The target is a cyclic nucleotide-binding domain-containing protein with the sequence: MNRGSDIMVYRTGVRHVTEFLREVDVLKGLSERHLDRISALCEETEFKEGDNLGDQDEPGHQIYIIRSGEIKATTGAQDKSLVVRTVREHETFPVAALFDPPIQITNARAFTDGTAFVIPRVKLIELCELEPRIGLHIYRAACRILVSRYRYALNRLADEHGANLEISANRAGGEL

The starting design is a 64-residue minibinder with the sequence: NRFRSFLRRLRRIFRRFFRRLERALRRAIPTGDLDAIHAAIDGPLRRFLGDLDQEYDEFLEKAQ

Folding the sequences together gives this model.
Amino acid sequence: MNRGSDIMVYRTGVRHVTEFLREVDVLKGLSERHLDRISALCEETEFKEGDNLGDQDEPGHQIYIIRSGEIKATTGAQDKSLVVRTVREHETFPVAALFDPPIQITNARAFTDGTAFVIPRVKLIELCELEPRIGLHIYRAACRILVSRYRYALNRLADEHGANLEISANRAGGEL
Amino acid sequence: NRFRSFLRRLRRIFRRFFRRLERALRRAIPTGDLDAIHAAIDGPLRRFLGDLDQEYDEFLEKAQ
């Protein structure tokens, strides 16, 4: 039994994932120690062009971090779908699934073959509760990403429709 | 739990953001002025990002 070689392989694998995570959108600025904790939750996966990585309006149970390839985030029915974003290397989805309820805002479909790291949502939340500074950092970054996307979408709508734009806060029972 | 406390604060600043945005857009859209509409979007967003950074910094200071 080669316990020494097993230990070296494990340490090398974590270091490799940690180096990649340093540049990931929601993880930028985390310390090496914190990135190591997140790396331990990562599982590698491959995807093929056309693969379904998520359905709009369904709960998101895991977070994807793209290593290679492209994912199209779309909205609407398949024959009328609109591509709202392309997710690429170092980018995370579905960001909205970090929140409660963890409902996916878009469909996610692989546009190319590629690879990703996957983190179970439950394990990420558990880590954030054990290490609040990790949670603070990730959720601040996620908030910034979501509002930036919202700003972009609203500005595009305003440019396309101008004074004909209609905005309402349609919540149950209105604004109370 | 400090993380859950932070999440509650995030909910408060999101509610403020959406309230400010809706109010600003309700005033700006009827004018038909695209510059006014863009400002009505950008102003509340800038305030939200500032509130977010303030909560982040305050959390870190109290962790000392």

The binder folds into two helices that lie against a mostly helical stretch near the target's C-terminus. There the target presents a strip of nonpolar and aromatic side chains, including Leu136, Tyr139, Cys143, Val147, Tyr150 and Leu154, bordered by Arg140, Arg144 and Arg151. The binder's first helix meets this surface mainly with phenylalanines and leucines, while its second mixes hydrophobic residues with polar and acidic ones. All structures and outcomes described here are computed rather than measured, and real binding may differ. Each mutant is made from, and compared with, the best design so far, called the template.

The first mutant carries L45Y, in the second helix, and the prediction suggests that it leaves affinity for the target much higher. Leu45 rests against the target's Val147 and Arg151. Tyrosine keeps both partners and also reaches Ser148, while elsewhere the binder's Ile29 comes to lie against target Ala163. The larger ring probably covers surface that leucine leaves open, and an aromatic face with a polar tip suits a spot between a valine and an arginine. This mutant becomes the template.

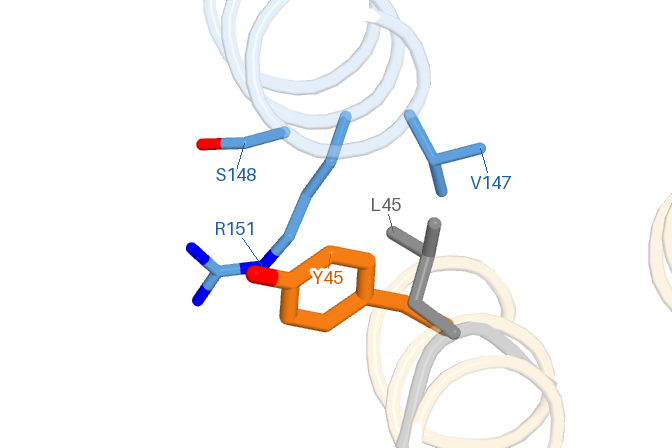
L45Y beside target Val147, Ser148 and Arg151, with the old side chain in gray, the new one in orange and the target's residues in blue. Throughout, dashed lines are the polar contacts of just the one model drawn; the text goes by what most predictions agree on, which may be fewer bonds.

D53T, further along the same helix, appears to impair predicted binding. Asp53 forms salt bridges with the target's Arg140 and Arg144, whereas the uncharged threonine only grazes Arg140. The contact between binder Glu22 and target Ala169 also disappears. The likely cost is that two neighboring positive charges lose their shared acidic partner. The template keeps Asp53.

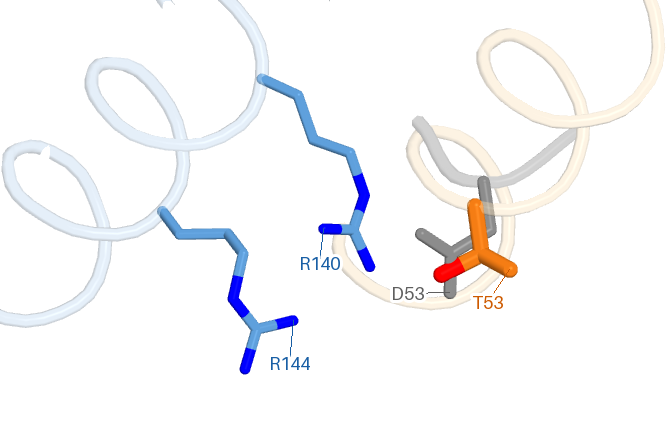
D53T with target Arg140 and Arg144.

Under E58Y, also in the second helix, the interface is expected to become stronger. Neither glutamate nor tyrosine makes a lasting contact with the target from this position, and the binder's Glu22, Leu25 and Ile29 lose their respective contacts with target Ala169, Ile167 and Ala163. The contacts therefore do not explain the gain. E58Y joins L45Y in the template.

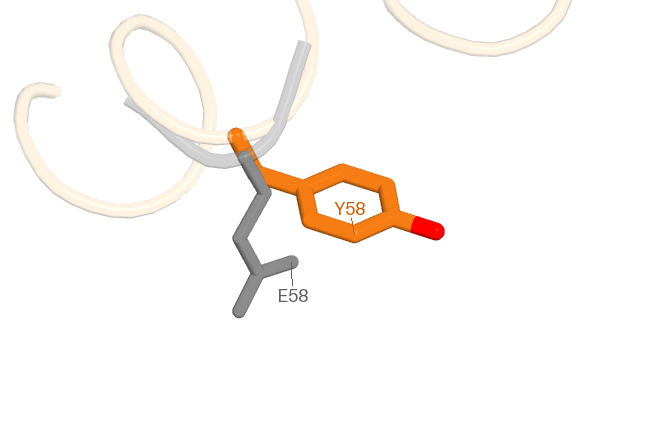
E58Y, with no target residue near enough to be drawn.

In simulations of the complex, the H38T mutant is predicted to bind less favorably than the template. His38, early in the second helix, lies against target Asn155 and hydrogen bonds to both Asn155 and Asp159. Threonine can also form hydrogen bonds, but here it scarcely reaches Asn155. It is presumably too short to span the gap, so polarity alone does not substitute for the histidine ring. His38 stays.

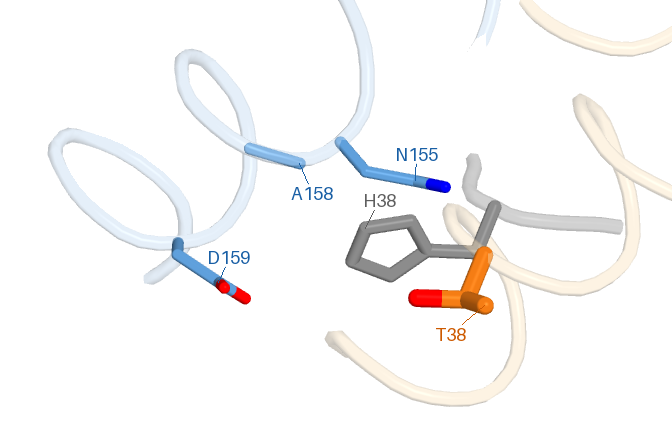
H38T with target Asn155, Ala158 and Asp159.

It would seem that L34K and D42F, made together in the second helix, leave predicted affinity about where it was. Leu34 touches target Ala158, and the lysine leans on Asp159 instead. Phe42 trades the aspartate's salt bridge with target Arg151 for packing against the same residue. The first helix gains contacts with target Ile167, Ala169 and Gly173, and the binder's Arg46 no longer sits near the like charge of Arg151. Gains and losses may cancel, although the two replacements cannot be judged separately. Neither is carried forward.

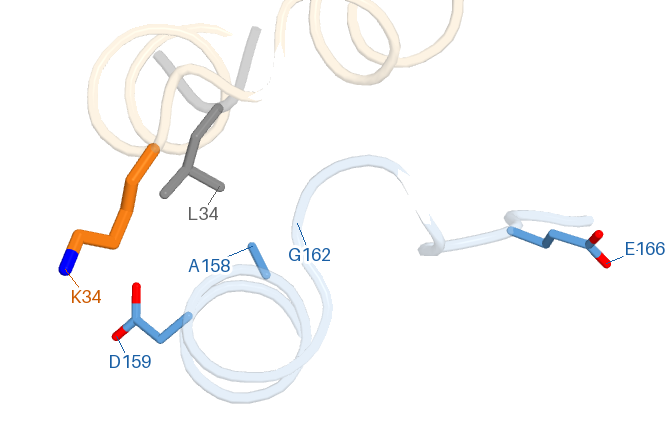
L34K with target Ala158, Asp159, Gly162 and Glu166.

F18L, in the first helix, appears to have essentially no effect on computed binding. Phe18 lies against target Tyr150, which the smaller leucine only brushes, and the binder's Phe14 loses its contact with target Cys143. The binder's Phe17 and Leu21 also cover Tyr150, which may be why a ring at position 18 can be spared. The template is unchanged.

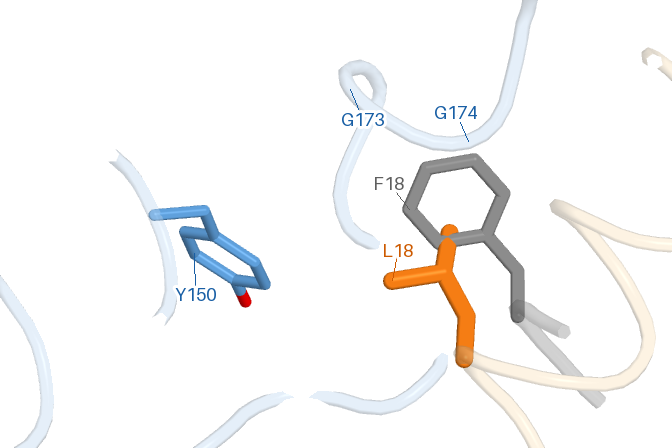
F18L with target Tyr150, Gly173 and Gly174.

Under I41L, the interface is predicted to become much weaker. Ile41, in the second helix, nestles among the target's Arg151, Leu154 and Asn155. Leucine keeps the last two but loses Arg151. The two side chains have the same size and similar hydrophobicity, and differ in where they branch, so the result suggests that this spot is sensitive to shape. Ile41 is retained.

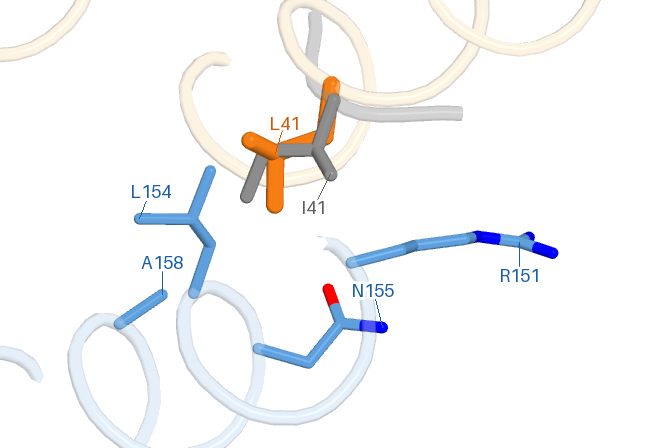
I41L with target Arg151, Leu154, Asn155 and Ala158.

In the modelled complex, the F48Y mutant is expected to bind far less favorably than the template. Phe48, in the middle of the second helix, sits on target Cys143 and Val147. Tyrosine preserves both contacts and adds a hydrogen bond to the backbone of Cys143, so the contacts alone do not account for the loss. One plausible reading is that burying a hydroxyl on this nonpolar patch costs more, in lost hydration or crowding, than the new bond repays. The template keeps Phe48.

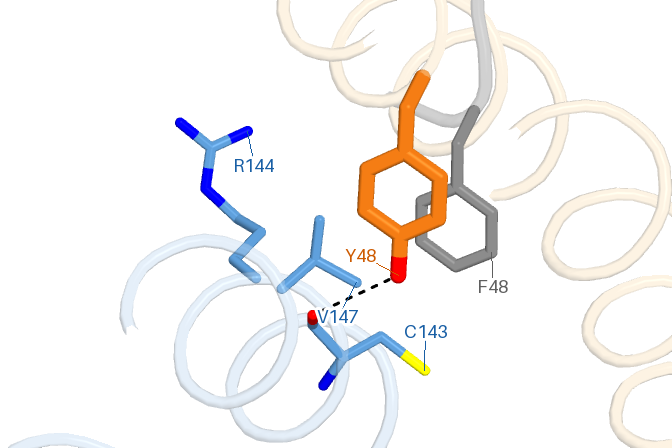
F48Y with target Cys143, Arg144 and Val147.

The next mutant combines G32L, in the loop between the helices, with I41W, and the pair would seem to leave predicted affinity lower. Gly32 has no regular partner on the target, and leucine only skims Ala163. Trp41 holds on to target Arg151 and Leu154 but exchanges Asn155 for Tyr150. Around it, the binder's Phe17, Leu21 and Tyr45 lose their respective contacts with target Tyr150, Leu154 and Ser148, although binder Arg11 gains a salt bridge to target Asp100. The bulky indole may be displacing its neighbors, but a contribution from G32L cannot be excluded. Both replacements are set aside.

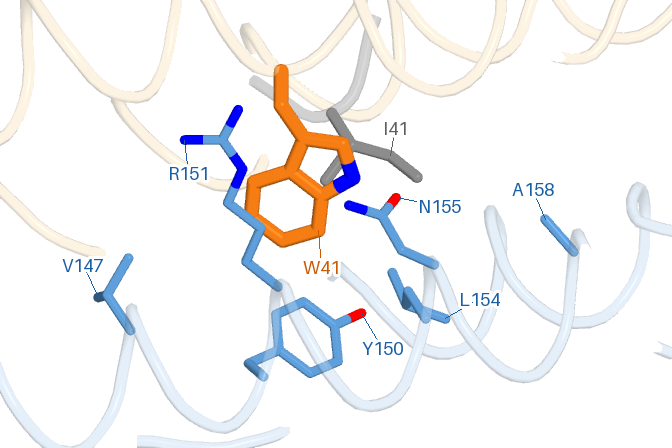
I41W with target Val147, Tyr150, Arg151, Leu154, Asn155 and Ala158.

Q64V, at the binder's C-terminus, appears to make little difference to predicted binding. Gln64 has only a glancing contact with target Arg133, and valine has none that persists. A terminal residue so loosely engaged probably has little to lose. The template retains glutamine.

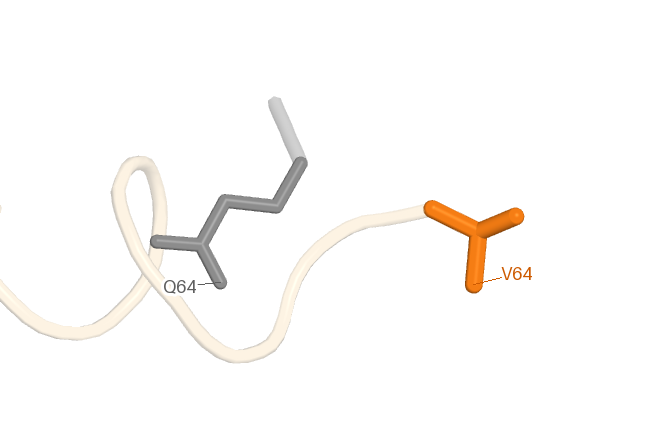
Q64V, with the old binder laid onto the new pose and no target residue near enough to be drawn.

Under I41R, the modelled interface becomes much weaker. Arginine still lies against target Leu154 and Asn155, and hydrogen bonds to the latter, but it loses the isoleucine's contact with Arg151. The binder's Leu34 and Tyr45 also part from target Ala158 and Ser148, respectively. A positive charge beside Arg151 may be unwelcome, yet charge cannot explain the leucine and tryptophan mutants. The inference that fits all three is that the site favors the compact, beta-branched shape of isoleucine, which stays.

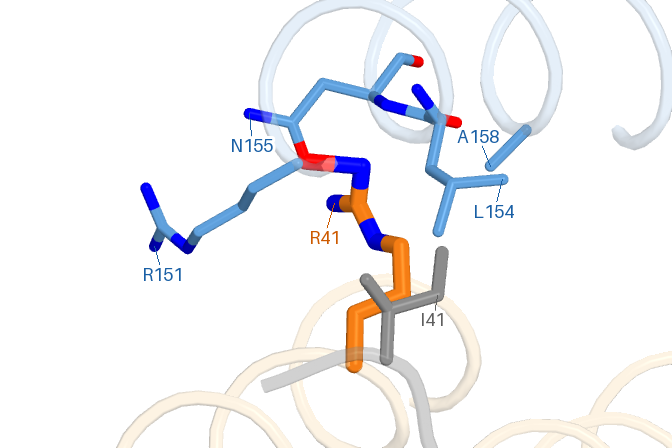
I41R with target Arg151, Leu154, Asn155 and Ala158.

In simulations, a mutant with both F48Q and Y56A is predicted to bind far less favorably than the template. Gln48 keeps the phenylalanine's contact with target Val147 but not that with Cys143. Tyr56, two turns further along the second helix, lies against target Leu136, His137 and Arg140 and hydrogen bonds to His137, while alanine retains only Arg140. The binder's Leu52 loses its own contact with Arg140 as well. Removing two rings probably thins the packing along this helix, though the share due to each is unknown. Neither replacement is kept.

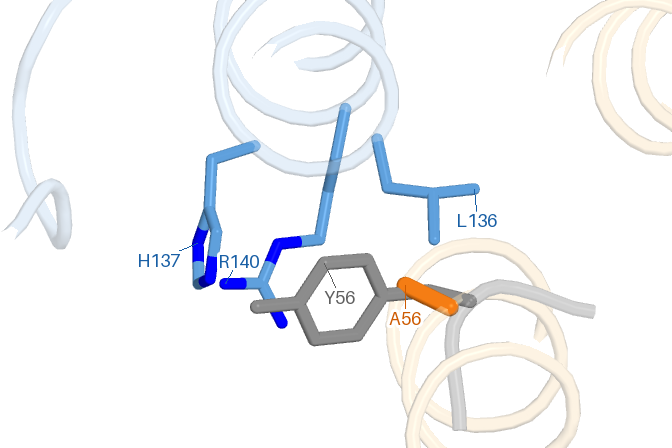
Y56A with target Leu136, His137 and Arg140.

It would seem that D42N leaves computed affinity roughly unchanged. The salt bridge from Asp42 to target Arg151 gives way to hydrogen bonds with Arg151 and Asn155, and the binder's Arg46 is no longer close to Arg151. These changes may compensate for the lost charge. Together with the earlier mutant containing Phe42, this suggests that the salt bridge here is more dispensable than those of Asp53. With no clear gain, the template keeps Asp42.

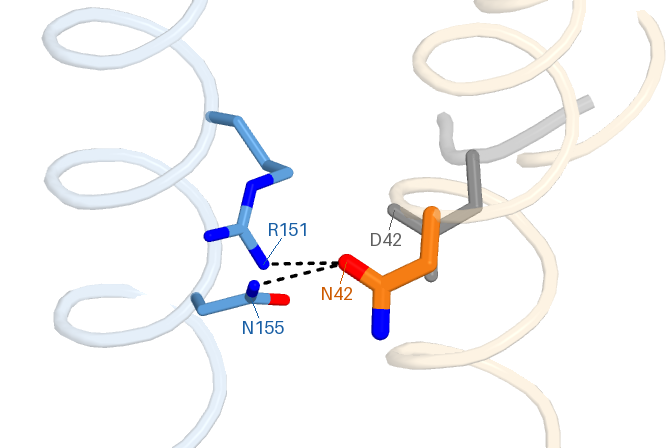
D42N with target Arg151 and Asn155.

The adjacent replacements F48D and L49V appear to impair predicted binding severely. In the template, Phe48 covers target Cys143 and Val147, and Leu49 rests on target Arg144. Neither new residue holds a contact, the binder shifts on the target, and its Leu21 comes away from target Leu154. The effect of the shorter valine is not isolated, but the result agrees with the tyrosine and glutamine mutants in suggesting that polar groups are poorly suited to position 48. The template stays as it is.

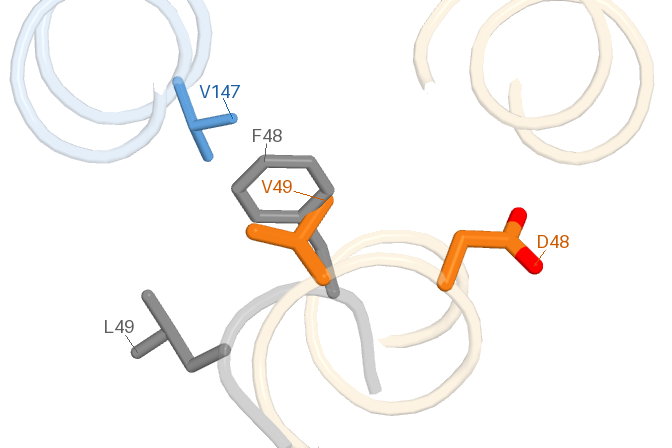
F48D and L49V with target Val147, the old binder laid onto the new pose.

Under F18W, the interface is expected to become neither appreciably stronger nor weaker. Tryptophan keeps the phenylalanine's contact with target Tyr150 and extends to Gly174, and the binder's Leu25 regains target Ile167. Since a smaller and a larger side chain both fare like phenylalanine, position 18 seems tolerant of size, and additional contact there need not bring a benefit. Phe18 remains.

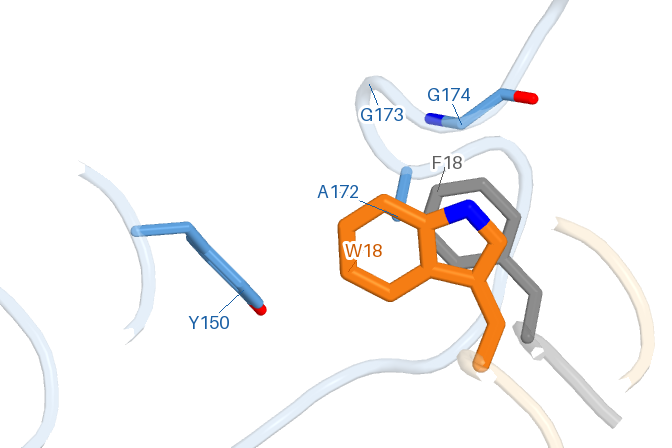
F18W with target Tyr150, Ala172, Gly173 and Gly174.

In the simulated complex, the mutant carrying R2I and F59M is predicted to bind more favorably than the template. Arg2, at the start of the first helix, has no stable contact, whereas isoleucine settles against target Pro132. Met59, near the end of the second helix, lies on target Leu136 as phenylalanine does, and the binder's Phe6 gains a contact with target Tyr139. Better nonpolar packing at this end of the site is a reasonable explanation, but neither replacement can be credited alone. Both are carried forward.

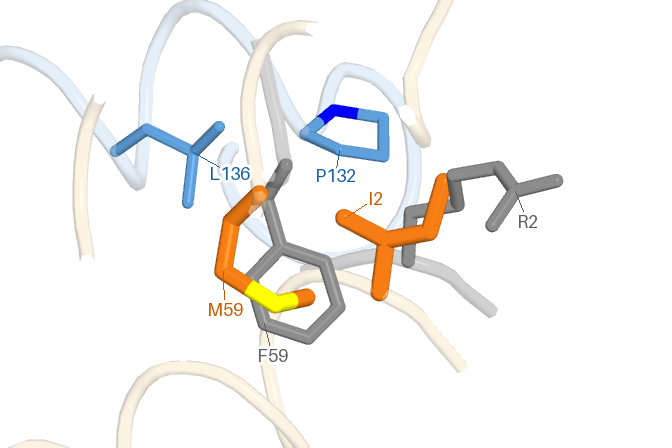
R2I and F59M with target Pro132 and Leu136.

The best design of the series thus contains R2I, L45Y, E58Y and F59M, and it is predicted to bind far better than the starting design, with a confidently modelled interface. Its sequence is: NIFRSFLRRLRRIFRRFFRRLERALRRAIPTGDLDAIHAAIDGPYRRFLGDLDQEYDYMLEKAQ

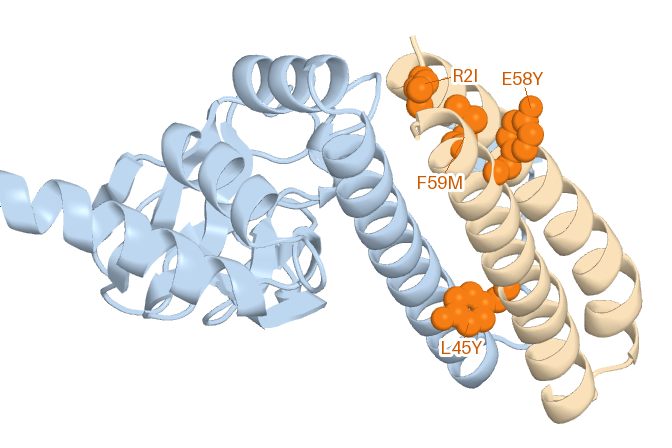
The whole final complex, with the target in pale blue, the binder in pale orange and the side chains that differ from the start as orange spheres.

For this target, the predictions favor a binder whose second helix fits the nonpolar strip closely: isoleucine at position 41 against target Arg151, Leu154 and Asn155, tyrosine at 45 across Val147, Ser148 and Arg151, and phenylalanine at 48 on Cys143 and Val147. Beside this core, they favor polar residues that reach their partners, with His38 meeting target Asn155 and Asp159, and Asp53 pairing with target Arg140 and Arg144. The binder's Tyr56, Ile2 and Met59 are supported only by paired replacements, and Tyr58 is favored for reasons the contacts do not reveal. Positions 18, 42 and 64, and perhaps 34, allow more freedom. The changes to avoid, by these predictions, are altering the branching, bulk or charge at 41, introducing even a hydroxyl at 48, and giving up the polar interactions at 38 or 53.